Fitting an antibody to a HIT domain-containing protein

How does an antibody hold a surface where lysines and arginines, a small hydrophobic patch, exposed backbone and acidic side chains all lie close together? That was the problem posed by this site on a HIT domain-containing protein from Candidatus Nealsonbacteria. Every structure and binding verdict here was computed, not measured.

The target: MKKGFVNLKNARRGEYSKVIEEIQKTGKCPFCKENFKYHKKPIYKRRGSWLLTNNSWPYKNSETHLIILGEEHKENFSEITSKDLEAIRFLANWAIKKFKIKGGAVATRFGDTNYTGASVSHIHFHIISPQKKRSVNFPIG

The starting antibody Fv: VH: QVQLQESGPGLVAPSQSLSITCTVSGFSLKYSIINWVRQPPGKGLEWLGMITAGGTTYYNSALKSRLSISKDNSKSQVFLKMNSLHTDDTARYYCAREWAYIFAYWGQGTTLTVSS VL: DIVLTQSPASLSASVGETVTITCRASGNVDYALAWYQQKQGKSPQLLVYSIANLEDGVPSRFSGSGSGTQYSLKINSLQPEDFGSYYCQHASPSSTTFGGGTKLEIK

Structure prediction before any mutation:
């Protein structure tokens, strides 16, 4: 059986550390298109048309790195409705309580991927909290 | 609002072919994974196959030789085709939207009766 | 392909009882294990996802648990509306499978 994505063999799974670096470098999101089918982290909570899960490839120096993903394909922030924001707020607060996050950032990239450096046109929200006395880079471009 | 609706011929003779259409609304089929599931009367759910957002198809291995799934993104339609029908193909046929391995949205199903 | 073996196939119970339905997997399901309820004449409805997480609107008397190859759906204090059929489900990148189902009937 084959994947719709790029990976047809188990050998490619064994190189995930290099894939993670390439995804971060190119801006590809592991949850976009066919990539989500290889996600091995739980779905912690769903609300409306959104869900909360782990980022399988957390940024350097993060203590916690979660992703809020929408079912609807939206690319620009103007497409995010009040209902979407309520769901995103709920999931972020649920995550803060569940994972005992003392402080962090909620961040998203939107719009033209040529400006953001992301390979993913599907908007999604990061929840990131750093390791003690460390900082986490969130590149744009 | 997310909706899926199956339509098919209802009654078909053995050895003929079947085509069932799943018409979707309230979401983009282009970015969605659609599964087909059937349920014979009084029995359990049986997965038939799926079509990914990119158009790749996967099938239940026991039925693969008789199944074909395709879609038309512009019409918001997914098609299930089954050849060489038997009476034990009599079932209610569902399409369901998969998101993150979860089938949260199902059609109402359409009944296929295979009878001479 | 992963095979899900669900037991029991049928179960009679009274309102107020607690029941447990089990689902044994032939291999690793990671977190992709869900439970569905199907009331007679209706489409299946999602109850539990990622082993133990309740879908919004599902009563808290439902709970999922398990690890490795053994998974369970527990229904505390059965209500009349809980009678129907229950299915566990696993999805992988290339396939989906359902357990054989459990028909829960009023005694």
């Amino acid at each position: 059986m084959k994947k719709g994505f790029v990976n047809l063999k188990n050998a490619r799974r064994g190189e995930y550390s290099k894939v993670i670096e390439e995804i971060q470098k190119t801006g590809k999101c592991p949850f976009c298109k066919e990539n989500f089918k290889y996600h091995k982290k739980p779905i912690y909570k769903r609300r409306g048309s959104w869900l909360l899960t782990n980022n399988s490839w957390p940024y350097k120096n993060s203590e916690t790195h979660l992703i809020i993903l929408g079912e609807e394909h939206k690319e620009n922030f103007s497409e995010i409705t009040s209902k979407d924001l309520e769901a995103i707020r709920f999931l972020a607060n649920w995550a803060i309580k569940k994972f005992k996050i003392k402080g962090g950032a909620v961040a998203t990239r939107f719009g033209d991927t040529n400006y953001t450096g992301a390979s993913v046109s599907h908007i999604h929200f990061h929840i990131i909290s750093p390791q003690k006395k460390r900082s986490v880079n969130f590149p744009i471009g | 609002q997310v909706q899926l609706q199956e339509s098919g011929p209802g009654l078909v003779a053995p050895s003929q072919s079947l085509s069932i259409t799943c018409t979707v609304s309230g979401f983009s089929l282009k970015y969605s994974i659609i599964n087909w599931v059937r349920q014979p009367p009084g029995k359990g759910l049986e997965w038939l196959g799926m079509i990914t957002a990119g158009g790749t198809t996967y099938y239940n291995s026991a039925l693969k030789s008789r199944l074909s799934i395709s879609k038309d993104n512009s019409k918001s339609q997914v098609f299930l085709k089954m050849n060489s029908l038997h009476t034990d193909d009599t079932a209610r046929y569902y399409c369901a939207r998969e998101w993150a391995y979860i089938f949260a949205y199902w059609g109402q199903g359409t009944t296929l009766t295979v009878s001479s | 392909d992963i095979v899900l073996t669900q037991s029991p196939a049928s179960l009679s119970a009274s309102v107020g009882e607690t029941v447990t339905i089990t689902c044994r997997a032939s291999g690793n399901v990671d977190y992709a294990l869900a439970w569905y309820q199907q009331k007679q004449g209706k489409s299946p409805q999602l109850l539990v996802y990622s082993i133990a997480n309740l879908e919004d609107g599902v009563p808290s008397r439902f709970s999922g648990s398990g690890s490795g190859t053994q998974y369970s759906l527990k229904i505390n204090s059965l209500q009349p509306e809980d009678f129907g059929s229950y299915y566990c489900q696993h999805a992988s990148p290339s396939s989906t499978t359902f357990g054989g189902g459990t028909k829960l009937e009023i005694k």

Numbering runs sequentially along each chain. Antibody residues are marked heavy or light, and unmarked residues are the target's.

At the outset, heavy CDR3 covered the hydrophobic patch around Ile43 and Leu51, with heavy Arg97 pairing with Glu71. Light CDR1 lay against Lys41 and Pro42, and light CDR2 followed the target from Pro42 to Arg47. This design was the first incumbent, the best so far, and each mutant was built on the incumbent and compared with it.

1. The mutant heavy Y58L/light S50I was classed, by prediction, as strongly affinity-reducing. Light Ser50 had sat against Pro42 and Ile43, hydrogen-bonding to the Ile43 backbone, whereas heavy Tyr58 had no lasting contact. No reliable binding pose emerged. Isoleucine lacks a hydroxyl and needs more room, so the light change was the likelier cause.

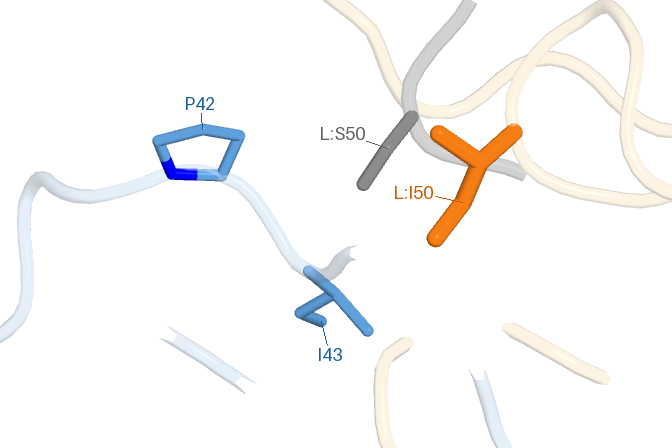
Light S50I beside target Pro42 and Ile43, with the old side chain gray, the new one orange and target residues blue. The close-ups each come from a single predicted structure, whose polar contacts are dashed; the text goes by what most predictions agree on, which may be fewer bonds.

2. So, light Y31R/S50T versus the incumbent: predicted binding was far weaker. Light Tyr31 had rested on Lys41 and Pro42, and the mutant could not be placed with confidence. Arginine may have been repelled by this lysine-rich loop, or threonine's extra methyl may have crowded light position 50.

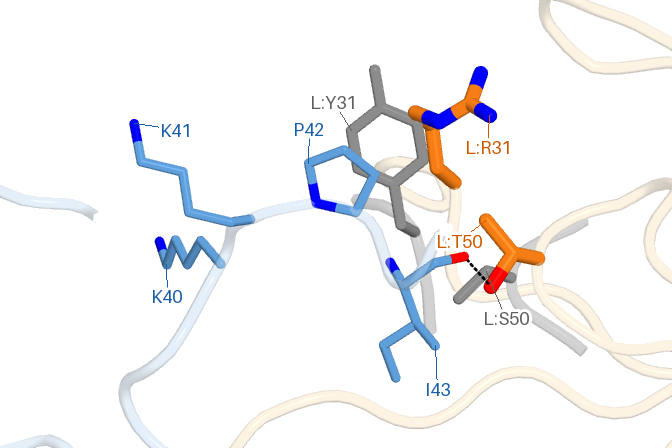
Light Y31R and S50T with target Lys40, Lys41, Pro42 and Ile43.

3. Per the model, heavy A53S/W99F probably boosted affinity. Heavy Phe99 kept the tryptophan's contacts with Leu51, Leu69, Gly70 and Glu71, while heavy Ser53 only grazed Cys32 and Glu34. Elsewhere, light Asp30 gained a salt bridge to Lys40. The smaller ring perhaps seated more easily, though neither change was tested alone. This mutant became the incumbent.

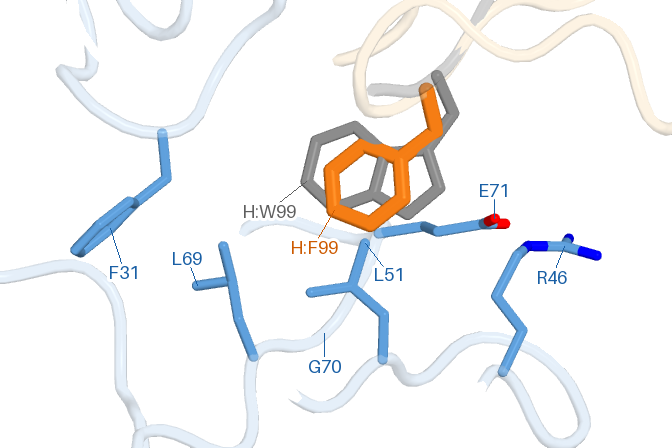
Heavy W99F among target Leu51, Leu69, Gly70 and Glu71.

4. For heavy A104W/light D30Q, the computed effect was unfavorable for binding. Heavy Trp104 reached Ile43 and Arg46, where alanine had only brushed Arg46, but light Tyr49 lost its packing against that arginine. Light Gln30 still touched Lys40, without the salt bridge. The new contacts apparently did not repay those losses.

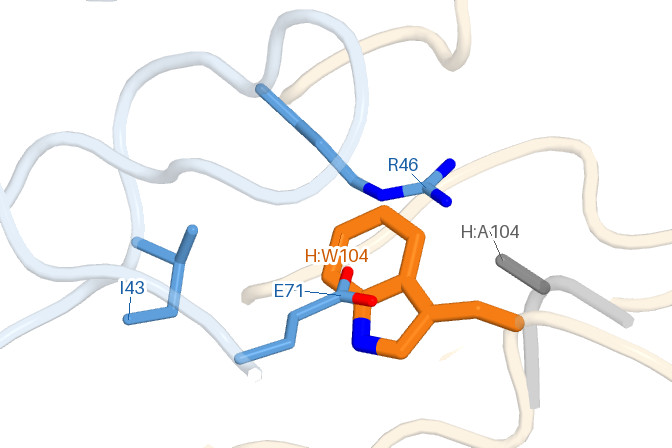
Heavy A104W with target Ile43, Arg46 and Glu71.

5. The mutant heavy A100L/light D30Y/light A32G was predicted to be affinity-enhancing. Heavy Leu100 met Ile43 and Leu51, where alanine had met Phe36 and Ile43. Light Tyr30 gave up the salt bridge to lie against His39 and Lys40, and light Gly32 just reached His39. That histidine also gained a contact with heavy Tyr101 and a backbone-to-backbone hydrogen bond with light Tyr31. Better hydrophobic filling and a closer approach to this loop plausibly outweighed losses elsewhere, including heavy Thr52's packing against Glu34. All three changes were carried forward, sharing the credit.

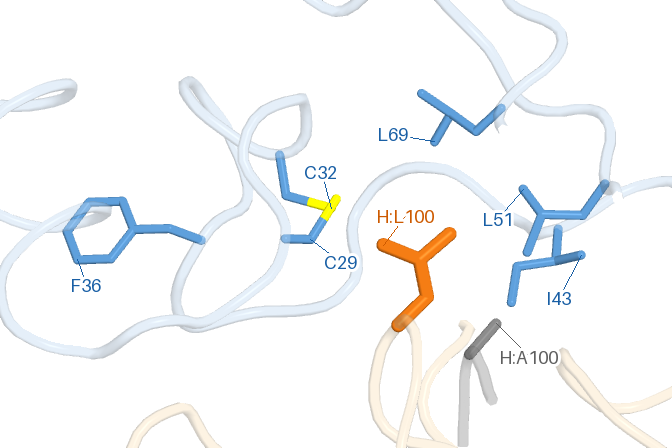
Heavy A100L among target Phe36, Ile43, Leu51 and Leu69.

6. Against the new incumbent, heavy L100S/light Y31S/light S50N was expected to bind far more weakly. The serines removed nonpolar surface that had covered Ile43, Leu51 and Lys40 through Pro42, while asparagine enlarged light position 50. With no trustworthy pose, the blame could not be divided.

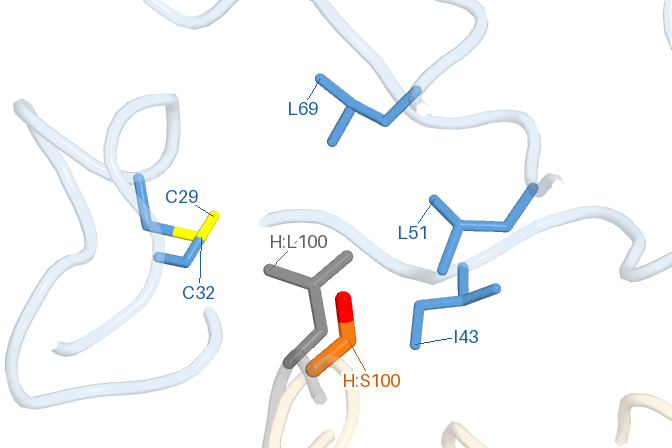
Heavy L100S, laid onto the earlier design's pose, near target Ile43, Leu51 and Leu69.

7. According to the model, heavy Y31R/heavy R97A/light S50I probably lowered affinity greatly. Heavy Tyr31 had leaned on His73, heavy Arg97 had paired with Glu71 and Glu72, and light Ser50 had bonded to the Ile43 backbone. No convincing complex formed, and the loss of the ring, the charge or the hydroxyl could each have contributed.

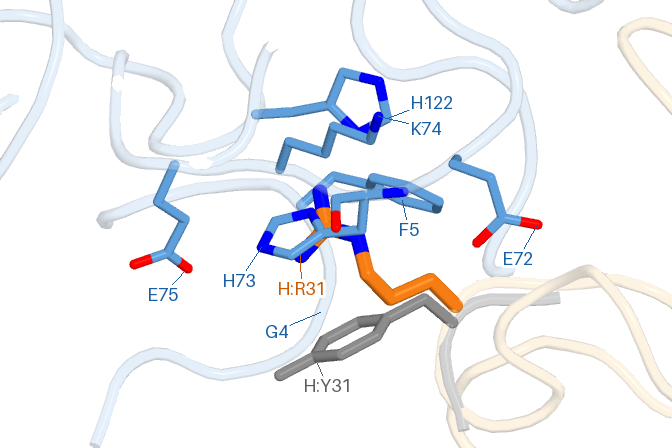
Heavy Y31R, overlaid on the earlier design's pose, near target Glu72, His73 and Lys74.

8. The modelled effect of heavy G54Y/light N53S was about neutral. Heavy position 54 made no steady contact as either residue. Light Ser53 kept the asparagine's hydrogen bond to the Ile43 backbone and added one to that of Tyr44, suggesting that either small polar side chain could serve. The incumbent stayed.

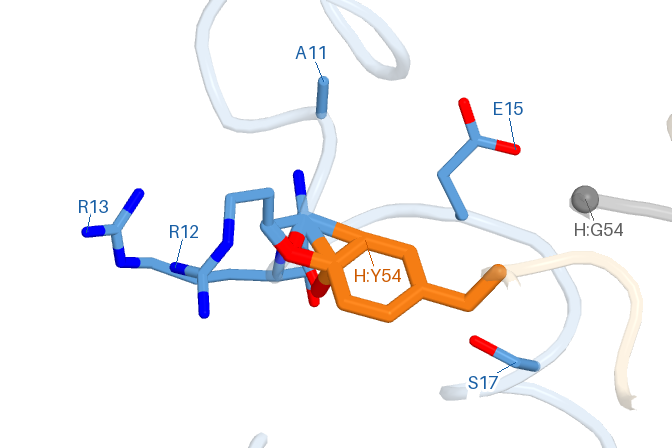
Heavy G54Y with target Ala11, Arg12, Arg13 and Glu15.

9. The prediction classed heavy L100F/light T96I as affinity-reducing. Heavy Phe100 kept the leucine's partners and added Phe31, Thr53 and Leu69, but heavy Tyr101 lost its hydrogen bond to the Phe36 backbone. Light position 96 remained out of steady contact. The larger ring may have bought its packing by displacing its neighbor.

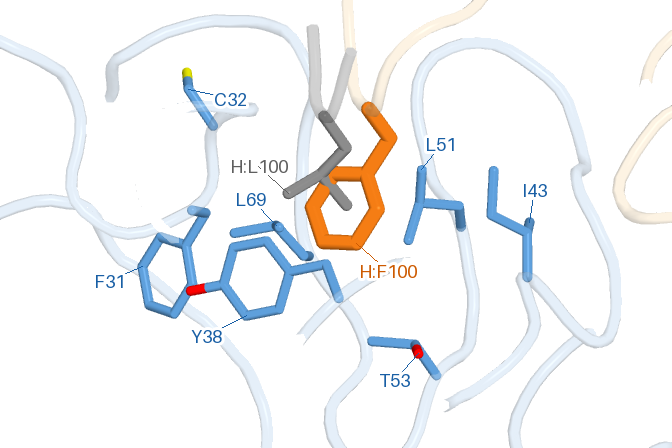
Heavy L100F among target Phe31, Ile43, Leu51, Thr53 and Leu69.

10. So, heavy E98W/F99Y/Y101E versus the incumbent: modelled binding was much weaker. Heavy Trp98 found new partners in Lys33 and Phe36, and heavy Tyr99 bonded to the backbone of Phe31 and Gly70. But the pose moved, heavy Glu101 lacked the tyrosine's contact with His39, and light Tyr30 and light Tyr31 also lost their hold on that histidine, which likely cost more than was gained.

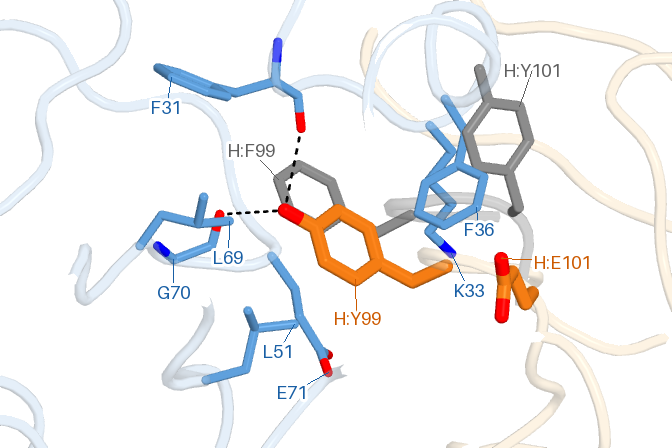
Heavy F99Y and Y101E with target Phe31, Lys33, Phe36, Leu51 and Gly70.

11. Per the model, heavy S28E/light S94P probably lowered affinity. Heavy Glu28 lost the serine's faint contact with Glu72, and light Pro94 skimmed Lys33 in place of Lys28. Farther off, heavy Tyr101 and light Tyr30 let go of His39, and the bond to the Phe36 backbone disappeared. The contacts did not explain how such peripheral changes reached that far.

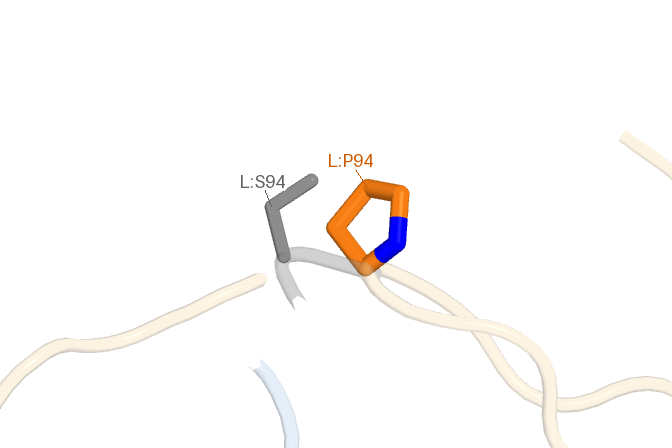
Light S94P, with no target residue near enough to draw.

12. For heavy F99W/light L54T, the predicted effect was very unfavorable. The restored heavy Trp99 added contacts with Leu69 and Gly70 and a bond to the Phe31 backbone, while light Thr54 scarcely reached Lys45. Yet His39 lost its interactions with heavy Tyr101, light Tyr30 and light Tyr31. The bulkier ring may have held the antibody away from that loop.

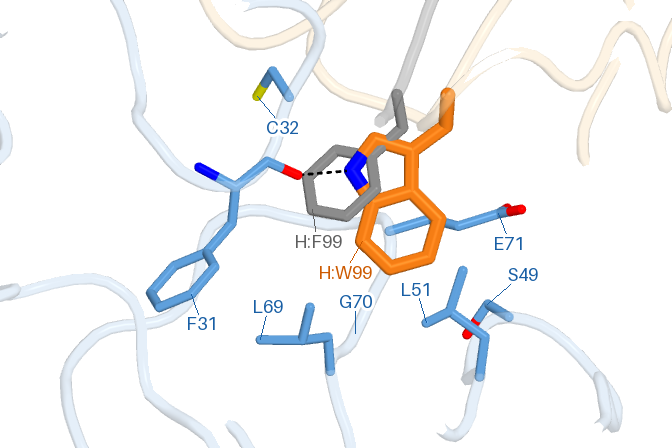
Heavy F99W among target Phe31, Leu51, Leu69, Gly70 and Glu71.

13. The mutant heavy G54Y/light L54F/light A91S was computed to be roughly affinity-neutral. Heavy Tyr54 and light Phe54 gained only glancing contacts, with Thr26 and Lys45 respectively. Light Ser91 bonded to His39 through its backbone, as alanine had, so its side chain presumably mattered little. None of these changes was kept.

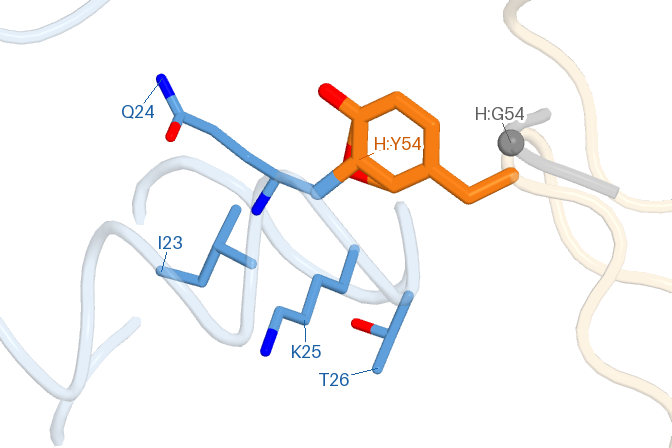
Heavy G54Y with target Ile23, Gln24, Lys25 and Thr26.

14. Beside the incumbent, heavy F27R/light Y31L was predicted to bind far more weakly. Heavy Phe27 had hardly touched Glu72, whereas light Tyr31 had stretched along Lys40, Lys41 and Pro42. There was no dependable pose to inspect. Leucine may have covered that stretch poorly, or arginine may have disturbed the fold of heavy CDR1.

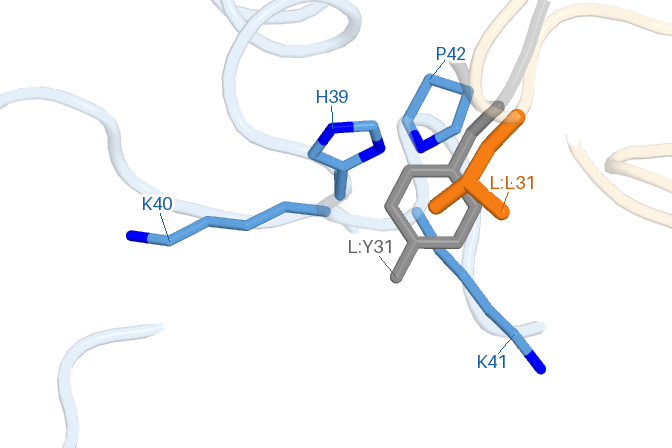
Light Y31L beside target His39, Lys40, Lys41 and Pro42.

15. By the model's account, heavy Y31L/light G32E probably cut affinity sharply. Heavy Tyr31 had contacted His73, and light Gly32 had sat at the edge of His39. The mutant's placement was uncertain, but glutamate might have crowded a space that glycine left open, and leucine might have been a poorer partner for His73.

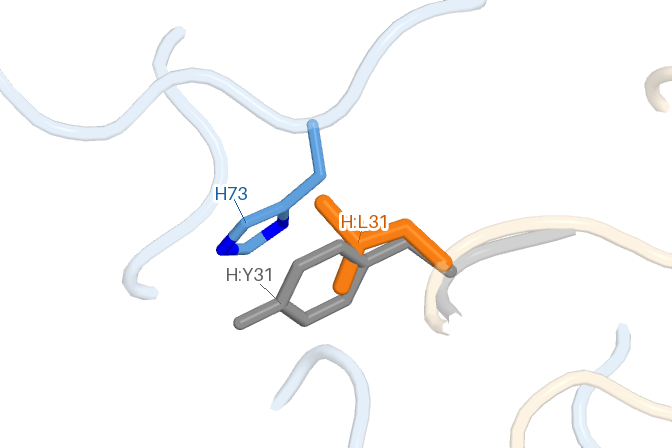
Heavy Y31L, placed on the earlier design's pose, beside target His73.

16. The computed effect of light Y30L/S50W was strongly unfavorable. Light Leu30 lost the tyrosine's contacts with His39 and Lys40. Light Trp50 spread over Lys41, Pro42 and Ile43 but lacked the serine's hydrogen bond. The antibody shifted, and heavy Tyr101 and light Tyr31 lost their bonds to the target backbone, as though the indole had wedged the surfaces apart.

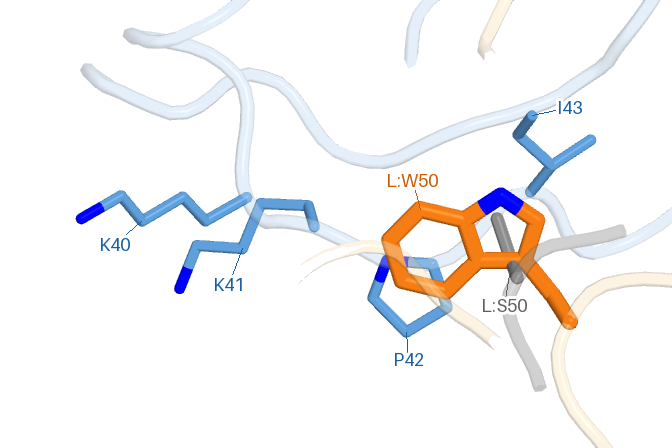
Light S50W against target Lys40, Lys41, Pro42 and Ile43.

The best design overall was mutant 5, carrying heavy A53S/W99F/A100L and light D30Y/A32G. Its predicted binding was far better than the starting design's, with moderate confidence in the modelled interface.

Its sequence: VH: QVQLQESGPGLVAPSQSLSITCTVSGFSLKYSIINWVRQPPGKGLEWLGMITSGGTTYYNSALKSRLSISKDNSKSQVFLKMNSLHTDDTARYYCAREFLYIFAYWGQGTTLTVSS VL: DIVLTQSPASLSASVGETVTITCRASGNVYYGLAWYQQKQGKSPQLLVYSIANLEDGVPSRFSGSGSGTQYSLKINSLQPEDFGSYYCQHASPSSTTFGGGTKLEIK

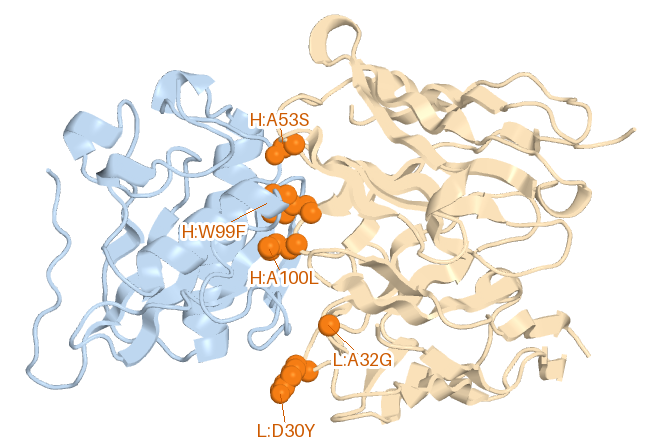
The whole final complex, with the target pale blue, the antibody pale orange and side chains that differ from the start as orange spheres.

What, then, did this target want? At the Ile43 and Leu51 patch, the predictions favored hydrophobic side chains of measured size: phenylalanine at heavy 99 and leucine at heavy 100. Along His39 through Pro42, they favored tyrosines at heavy 101, light 30 and light 31, with glycine at light 32. The Ile43 backbone suited small hydrogen-bonding partners, serine at light 50 and asparagine or serine at light 53. The best design also kept heavy Tyr31 against His73 and heavy Arg97 facing Glu71 and Glu72. Light Tyr49, light Glu55 and light Asp56 met the basic run from Lys45 to Arg47, though they were never varied.

Since the changes always came in groups, these preferences remain inferences. Within that limit, the predictions argued against enlarging light 50, heavy 99 or heavy 100 any further, against replacing the interface tyrosines, and against any extra contact bought by loosening the hold on the His39 loop.